Scientist: A methionine on a helix of our target, a serine protease from Paenibacillus sp. IHBB 10380, offers a flexible, greasy side chain right beside a charged glutamate. We have a 77-residue minibinder for that site.

Target sequence: MTHRAEPKGLAESERLRIVMETLQQSGRQLEPIQLPIREGEDLEYADYLDAPLPLVSDRMRRFLEKIMPGLVWRSVILADIKSMHQAVYWLLSPPTLKCLSNQSELHIDGTMKHLVLDQQRVTRPLFQVEGIRERYVFVNLMLAESLLRRDYVGITLHAVEHEDEGGVDQQ

Starting binder: MKFYEKAAYAFSFLSLSQLKKYKEKYKLTEKDIEKMAEDIRNSKLATELGIPEEEVDKTAEEVLVLERYLEEKGDED

The predicted pose of the binder on its target:
């Protein structure tokens, strides 16, 4: 298996600061974030990285921007200190939707035991869900198929349950 | 805590009226849509993740409209 470039972690407070700054930038361009990567040789630079921040390659960013013009981006430079190589990534900041179904169940510690989405409130092809502790990124079926057709490296999809399976309200 | 990268579930990128408009713009035929639907039934989305059968035709239309849109815009990027 190819050894993938892996960003070093961030303190949770620093991760939150970065996420909130990006969402609040309001047209300002913020300076790129510098993240060192763990040592390795012949590293593969995946199109999607999920930790410590959700990052996408430039080719994936360009695709997503065509799908959802006006997504908020911030550049992130992954730095391999020993080899002097740098790779440009982009922080993915999906819109947040209030689409969690009341049929969802939590564990005692507040993490999601059973995640159910309210299909009628899913109004974007790419989004995050308000009201959960997990930092999941969600896509609809169209975008899921389109991502899979492009053979991006680093993407893993999981099906999500929704409550409106038998009924479709036509508007 | 386990982080999921993506989850897929069904809602249209386009409204039904917008979908009809783009189908006309790109002159999509029933044969085009049937071919895309069959491609989706054989895809990783269907075989590994699962797609409800009642969502296949709409998903095929949306994917096909998207792919035509991207072809139209490809020269700009």
């Amino acid at each position: 298996m190819t050894h993938r470039a892996e960003p070093k972690g961030l303190a949770e407070s620093e991760r939150l600061r970065i996420v909130m700054e990006t969402l609040q930038q309001s047209g300002r361009q913020l300076e790129p974030i510098q993240l060192p990567i763990r040592e390795g040789e012949d590293l593969e630079y995946a199109d999607y990285l999920d930790a410590p921040l959700p990052l996408v390659s430039d080719r994936m960013r360009r695709f997503l921007e065509k799908i959802m013009p006006g997504l908020v981006w911030r550049s992130v430079i992954l730095a391999d200190i020993k080899s002097m190589h740098q790779a440009v990534y982009w922080l993915l900041s999906p819109p947040t939707l209030k689409c969690l179904s009341n049929q969802s169940e939590l564990h005692i510690d507040g993490t999601m035991k059973h995640l159910v989405l309210d299909q009628q409130r899913v109004t974007r092809p790419l989004f995050q869900v308000e009201g959960i502790r997990e930092r999941y990124v969600f896509v609809n079926l169209m975008l899921a198929e389109s991502l899979l057709r492009r053979d991006y490296v680093g993407i893993t999809l999981h099906a999500v349950e929704h409550e409106d399976e038998g009924g479709v309200d036509q508007q | 805590m386990k982080f999921y990268e993506k989850a897929a579930y069904a809602f249209s990128f386009l409204s039904l009226s917008q979908l009809k408009k783009y189908k006309e713009k790109y002159k999509l035929t029933e044969k085009d849509i049937e071919k895309m639907a069959e491609d989706i039934r054989n895809s990783k989305l269907a075989t590994e993740l699962g797609i409800p059968e009642e969502e296949v035709d709409k998903t095929a239309e949306e994917v096909l409209v998207l792919e035509r849109y991207l072809e139209e815009k490809g020269d700009e990027d």

Colleague: That is the target's Met142, between Leu141 and Glu145. The binder sets its helices against this area and pairs a strand with the target's Val139. All structures and outcomes here are computed predictions for the interface, not measurements.

Scientist: The first candidate is Y9S/S43R. Binder Tyr9 pairs its backbone with target Val139 and rests on His162, while binder Ser43 hydrogen-bonds to target Glu145. Is affinity likely to rise or fall?

Colleague: It is likely to fall sharply, and no reliable bound arrangement emerges. Losing the ring or crowding Glu145 with a long arginine could each be responsible.

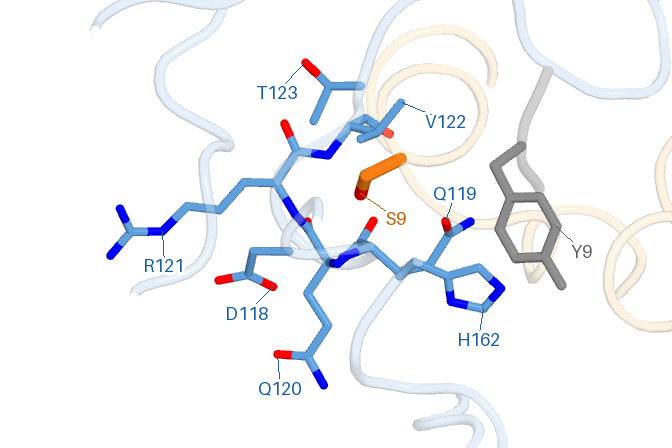
Y9S superposed near target Gln119, Val122 and His162, with the old side chain gray, the new one orange and target residues blue. Each close-up shows one of several predicted models, with close polar atoms joined by dashes; the text follows the consensus of the predictions, so the two can differ.

Scientist: Take Y4L/E5Q/S12V/L66F. Binder Tyr4 grazes target Tyr136, and Glu5 grazes Asp50 and Thr156. Ser12 has no stable partner, and Leu66 lies against target Ile67 and Met142. Does binding improve on the starting design?

Colleague: No, predicted binding declines. The binder shifts, Leu4 and Gln5 hold nothing steadily, and Val12 only brushes the target. Phe66 trades target Met142 for Phe63, and binder Phe13 leaves target Pro125. The larger ring may fit poorly, though it isn't tested alone.

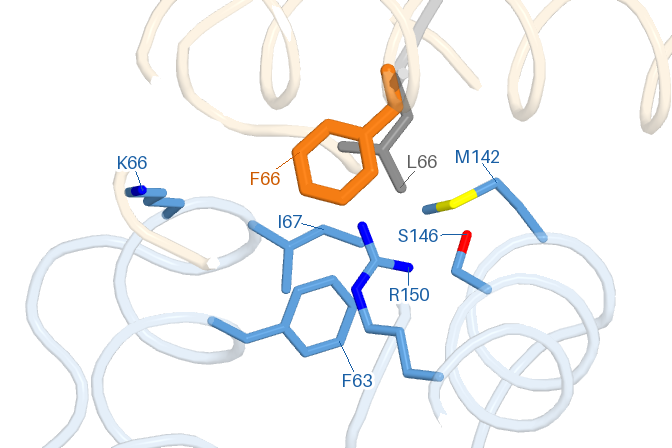
L66F among target Phe63, Ile67 and Met142.

Scientist: In M1A/A7V/A10V/E67K, binder Met1 and Ala7 touch the target only lightly, Ala10 sits on target Leu141, and Glu67 forms a salt bridge with target Arg150. Does this strengthen the hold?

Colleague: No, the predicted hold is much weaker, with no dependable placement. Lysine would face Arg150 with a like charge, a plausible cause, but the other mutations may contribute.

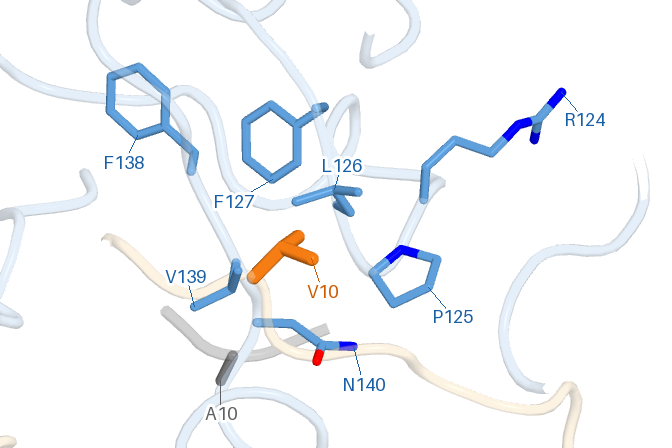
A10V superposed near target Phe138, Val139 and Asn140.

Scientist: V63I/L70I changes the binder's fourth helix, where Val63 meets target Met142 and Glu145, and Leu70 meets target Phe63 and Lys66. Does it gain or lose affinity?

Colleague: It loses predicted affinity. Ile63 keeps the same partners, while Ile70 lets go of Lys66, although binder Leu66 picks up target Phe63. Isoleucine branches closer to the backbone than leucine, which may shorten its reach.

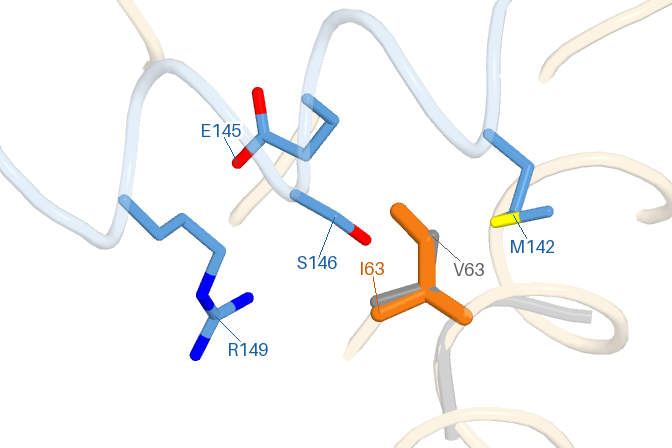
V63I beside target Met142 and Glu145.

Scientist: Now F11Y/T59Q. The binder's loop residue Phe11 lies on target Gln119 and Val122, with a backbone hydrogen bond to Asn140. Binder Thr59 covers target Leu141. Is a gain or a loss likely?

Colleague: A large loss is likely, and the complex cannot be modelled with confidence. Both mutations add polar bulk, perhaps where there is little room for it.

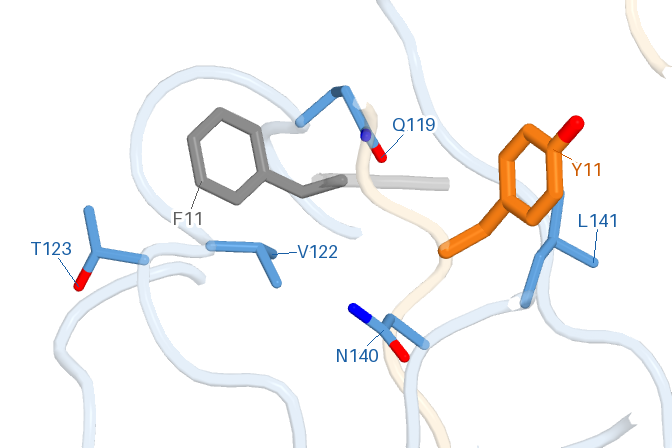
F11Y superposed near target Gln119, Val122 and Asn140.

Scientist: Consider Y4K/A7V/L49Y/D75F. The binder's strand residues Tyr4 and Ala7 make only glancing contacts, Leu49 lies on target Leu157 and His158, and Asp75 in the tail has no lasting partner. Is binding better than in the best design so far?

Colleague: Yes, predicted binding improves, and these mutations are carried forward. Phe75 settles against target Arg62, Phe63 and Lys66, and binder Asp77 gains a salt bridge with target Arg150. Tyr49 spans target Leu148 and Leu157, while Lys4 and Val7 make no steady contact. The new rings probably bury more nonpolar surface, but neither can be credited alone.

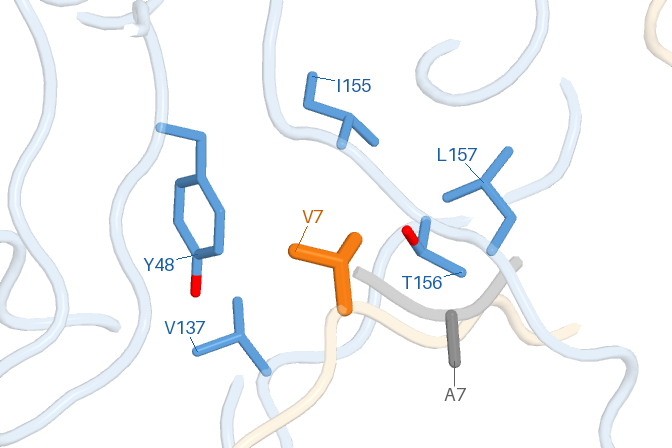
A7V, with the designs superposed, near target Tyr48, Val137 and Leu157.

Scientist: With L45F/E62K/L66V/L70V, binder Leu45 starts on target Glu145 and Leu148, Glu62 on Met142, Leu66 on Ile67 and Met142, and Leu70 on Phe63 and Lys66. Does the grip tighten?

Colleague: No, it is predicted to weaken greatly, leaving no trustworthy docked structure. Valines are shorter and less suited to helices than leucines, so the fourth helix may suffer. The added ring and the charge reversal are also suspects.

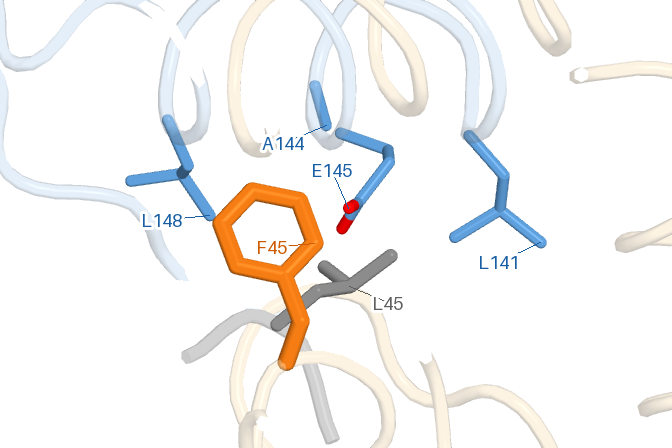
L45F superposed near target Leu141, Glu145 and Leu148.

Scientist: V7A/F13S/Y49L/F75D restores three original residues and alters a loop. Binder Val7 has no steady partner, Phe13 skims target Asn140, Tyr49 covers Leu148 and Leu157, and Phe75 covers Arg62, Phe63 and Lys66. Which way does affinity go?

Colleague: Down, in the prediction. The binder moves, Leu49 swaps target Leu148 for His158, and Asp75 only grazes target Lys66. Binder Asp77 loses its salt bridge, and Tyr69 leaves target Lys66. Ser13 does hydrogen-bond to the backbone of target Thr123. This fits a role for the rings at 49 and 75, without isolating them.

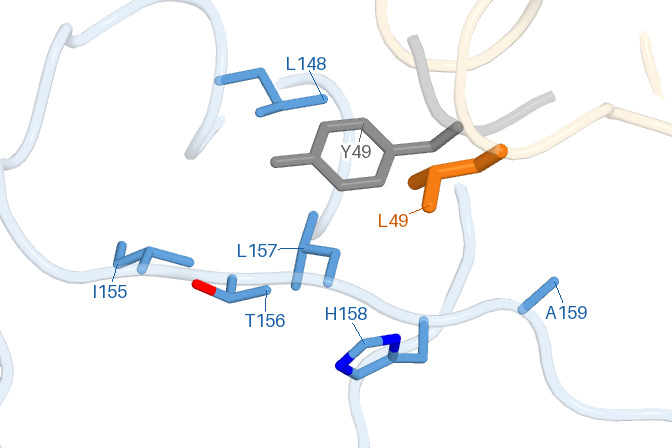
Y49L near target Leu148, Leu157 and His158.

Scientist: In V63I/L66W, both original binder residues touch target Met142, with Val63 also on Glu145 and Leu66 on Ile67. Would you expect affinity to rise or fall?

Colleague: I expect a steep fall, as no convincing binding mode appears. An earlier candidate with Ile63 still docks, so tryptophan's bulk is the likelier problem.

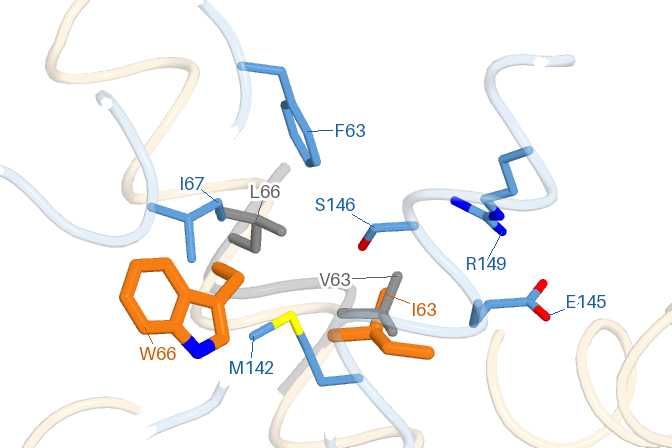
L66W/V63I near target Phe63, Ile67 and Met142.

Scientist: What about K6V/L45K? Binder Lys6 rests on target His158, and Leu45 on Glu145 and Leu148. Is binding improved over the best design so far?

Colleague: No, predicted binding is on a par, so neither mutation is kept. The binder repositions, and Val6 nestles against target Tyr48, Val139, Ile155 and Leu157, pairing its backbone with Thr156 and His158. Binder Val7 pairs with target Val137 and Val139. However, Lys45 keeps only Leu148, and binder Ser43 and Val63 both lose target Glu145. Gains along the strand may cancel losses elsewhere.

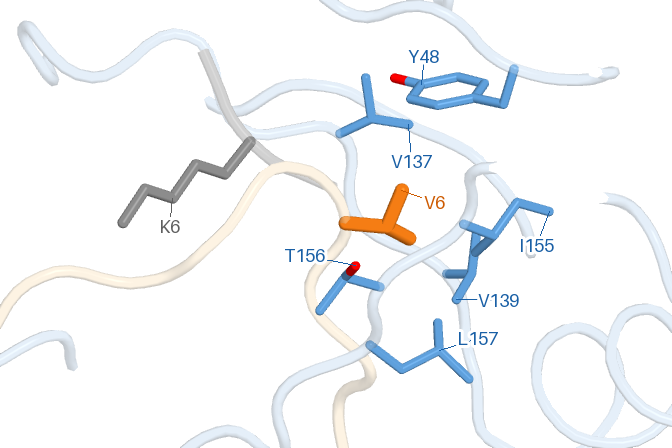
K6V, with the designs superposed, near target Tyr48, Val139, Ile155 and Leu157.

Scientist: E62M/L66N replaces two binder residues that lean on target Met142, with Leu66 also touching Ile67. Does that strengthen binding?

Colleague: No, modelled binding becomes far weaker, and the binder's position is uncertain. Asparagine is short, polar and poor in helices, so it probably suits this oily patch badly. Met62's share is unknown.

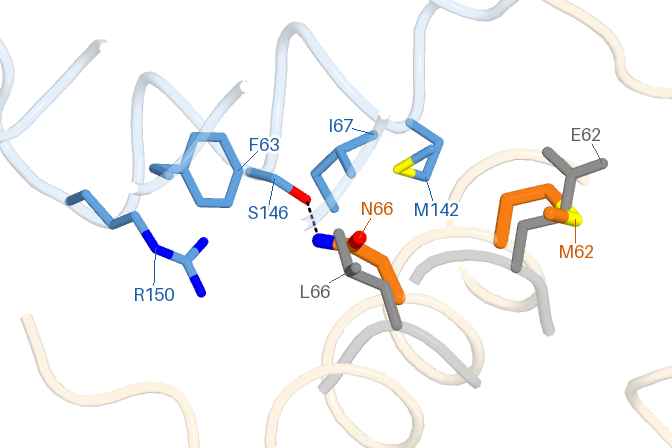
L66N/E62M near target Phe63, Ile67 and Met142.

Scientist: Then there is E5S/F13M/L66Q/Y69F. Binder Glu5 holds nothing steadily, Phe13 skims target Asn140, Leu66 sits on Ile67 and Met142, and Tyr69 on Lys66. Is affinity gained or lost?

Colleague: Lost, by prediction, despite new contacts. Ser5 meets target Asp50 and hydrogen-bonds to the Arg135 backbone, and Met13 lies along target Thr123, Arg124 and Pro125. Phe69 only brushes target Lys66. Gln66 keeps leucine's partners, but burying its amide against them may be costly.

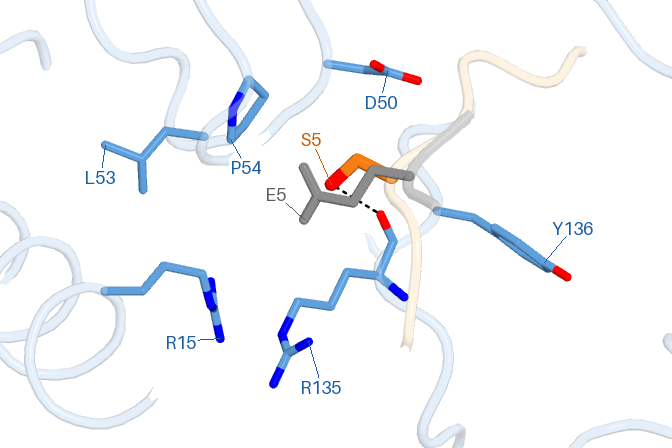
E5S near target Asp50 and Arg135.

Scientist: E62Q/V63T/L66M/L70F reworks the fourth helix, where binder Glu62, Val63 and Leu66 surround target Met142, and Leu70 meets Phe63 and Lys66. Is affinity likely to grow or shrink?

Colleague: It is likely to shrink a great deal. Gln62 stays on Met142, Met66 adds target Ser146, and Phe70 adds Ile67, but Thr63 nearly loses contact. The binder's Glu67 salt bridge to Arg150 disappears, as does Met36's contact with target Arg149. A polar threonine and bulkier neighbors may unseat the helix.

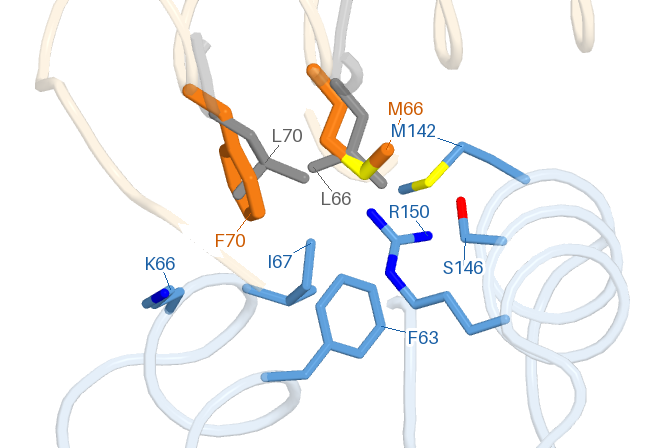
L66M/L70F among target Phe63, Lys66, Ile67 and Met142.

Scientist: E5I/A8N changes the binder's strand. Glu5 has no stable partner, and Ala8 pairs its backbone with target Val139. Is binding improved relative to the best design so far?

Colleague: Yes, predicted binding improves, and both mutations are kept. The binder shifts, and Ile5 lodges against target Tyr48, Val139 and Leu157 while pairing with the His158 backbone. Asn8 keeps the Val139 pairing and hydrogen-bonds to target Gln119. Binder Met1 and Lys2 now reach target Arg135 and Asp50, respectively. Ile5 occupies much the same patch as Val6 in the earlier candidate, suggesting that it welcomes a branched, strand-friendly hydrophobe, though Asn8 may help too.

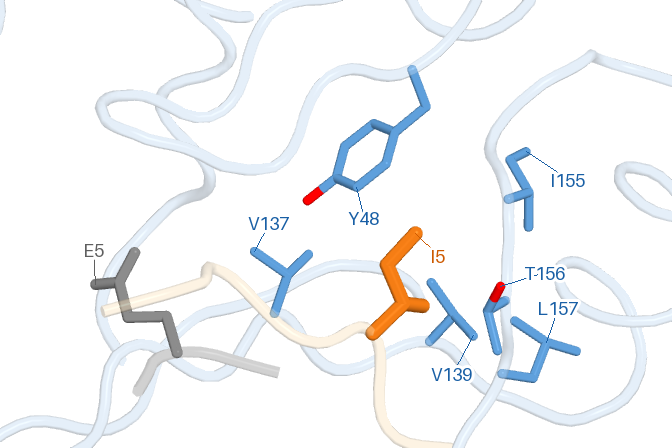
E5I, with the designs superposed, near target Tyr48, Val139 and Leu157.

Scientist: Take F3E/F13V/E55D/F75N. Binder Phe3 lies on target Pro52, Leu53, Pro54 and Arg135, with backbone bonds to Tyr48 and Asp50. Phe13 touches target Pro125 and Met142, Glu55 touches Leu141, and Phe75 covers Arg62, Phe63 and Lys66. Does the hold strengthen?

Colleague: No, the predicted hold weakens. Glu3 retains only Arg135, Val13 only Pro125, and Asn75 nothing steady, while Asp55 stays on Leu141. The binder's N-terminus loosens too. Removing the rings probably uncovers nonpolar surface, but their separate effects are unknown.

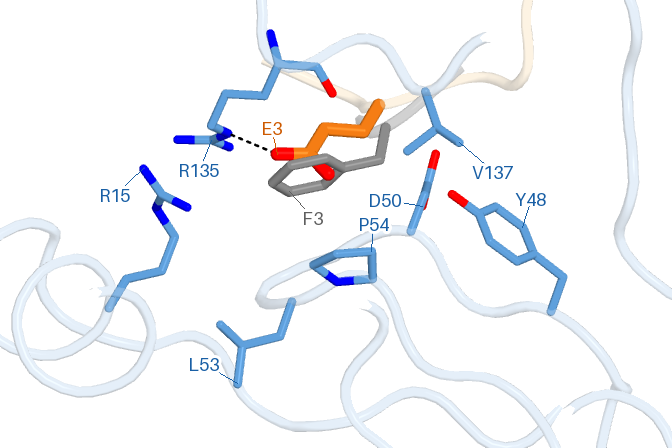
F3E near target Asp50, Leu53, Pro54 and Arg135.

Scientist: Which design comes out best overall?

Colleague: The one carrying Y4K/E5I/A7V/A8N/L49Y/D75F. It is predicted to bind far better than the start, with a confidently modelled interface.

Final binder: MKFKIKVNYAFSFLSLSQLKKYKEKYKLTEKDIEKMAEDIRNSKLATEYGIPEEEVDKTAEEVLVLERYLEEKGFED

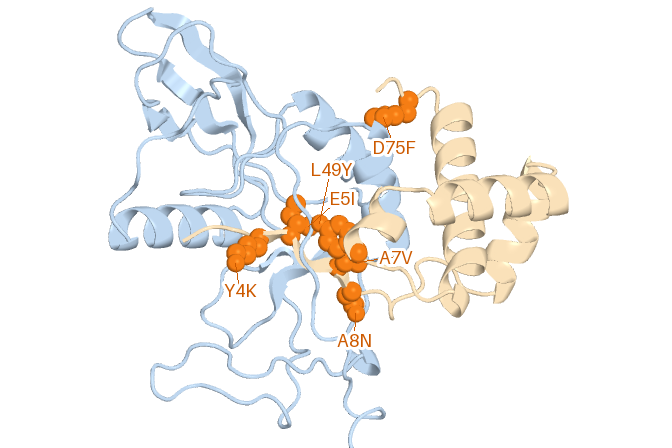
The whole final complex, with the target pale blue, the binder pale orange and side chains that differ from the start as orange spheres.

Scientist: So what does this target want from a binder?

Colleague: The predictions favor a strand whose backbone pairs with target Val137, Val139 and His158. Branched hydrophobes at binder positions 5 and 7 cover the area around target Leu157, and Asn8 supplies a hydrogen bond. They also favor rings at binder positions 3, 11, 49 and 75, with the last resting beside target Phe63.

Around target Met142 and Phe63, they favor keeping binder Val63, Leu66 and Leu70. Binder Ser43 suits target Glu145, and the acidic Glu67 and Asp77 suit target Arg150. They argue against stripping the rings, facing Arg150 with a positive charge, or making binder position 66 bulkier, smaller or polar. Every candidate combines mutations, so these preferences for individual positions remain inferences.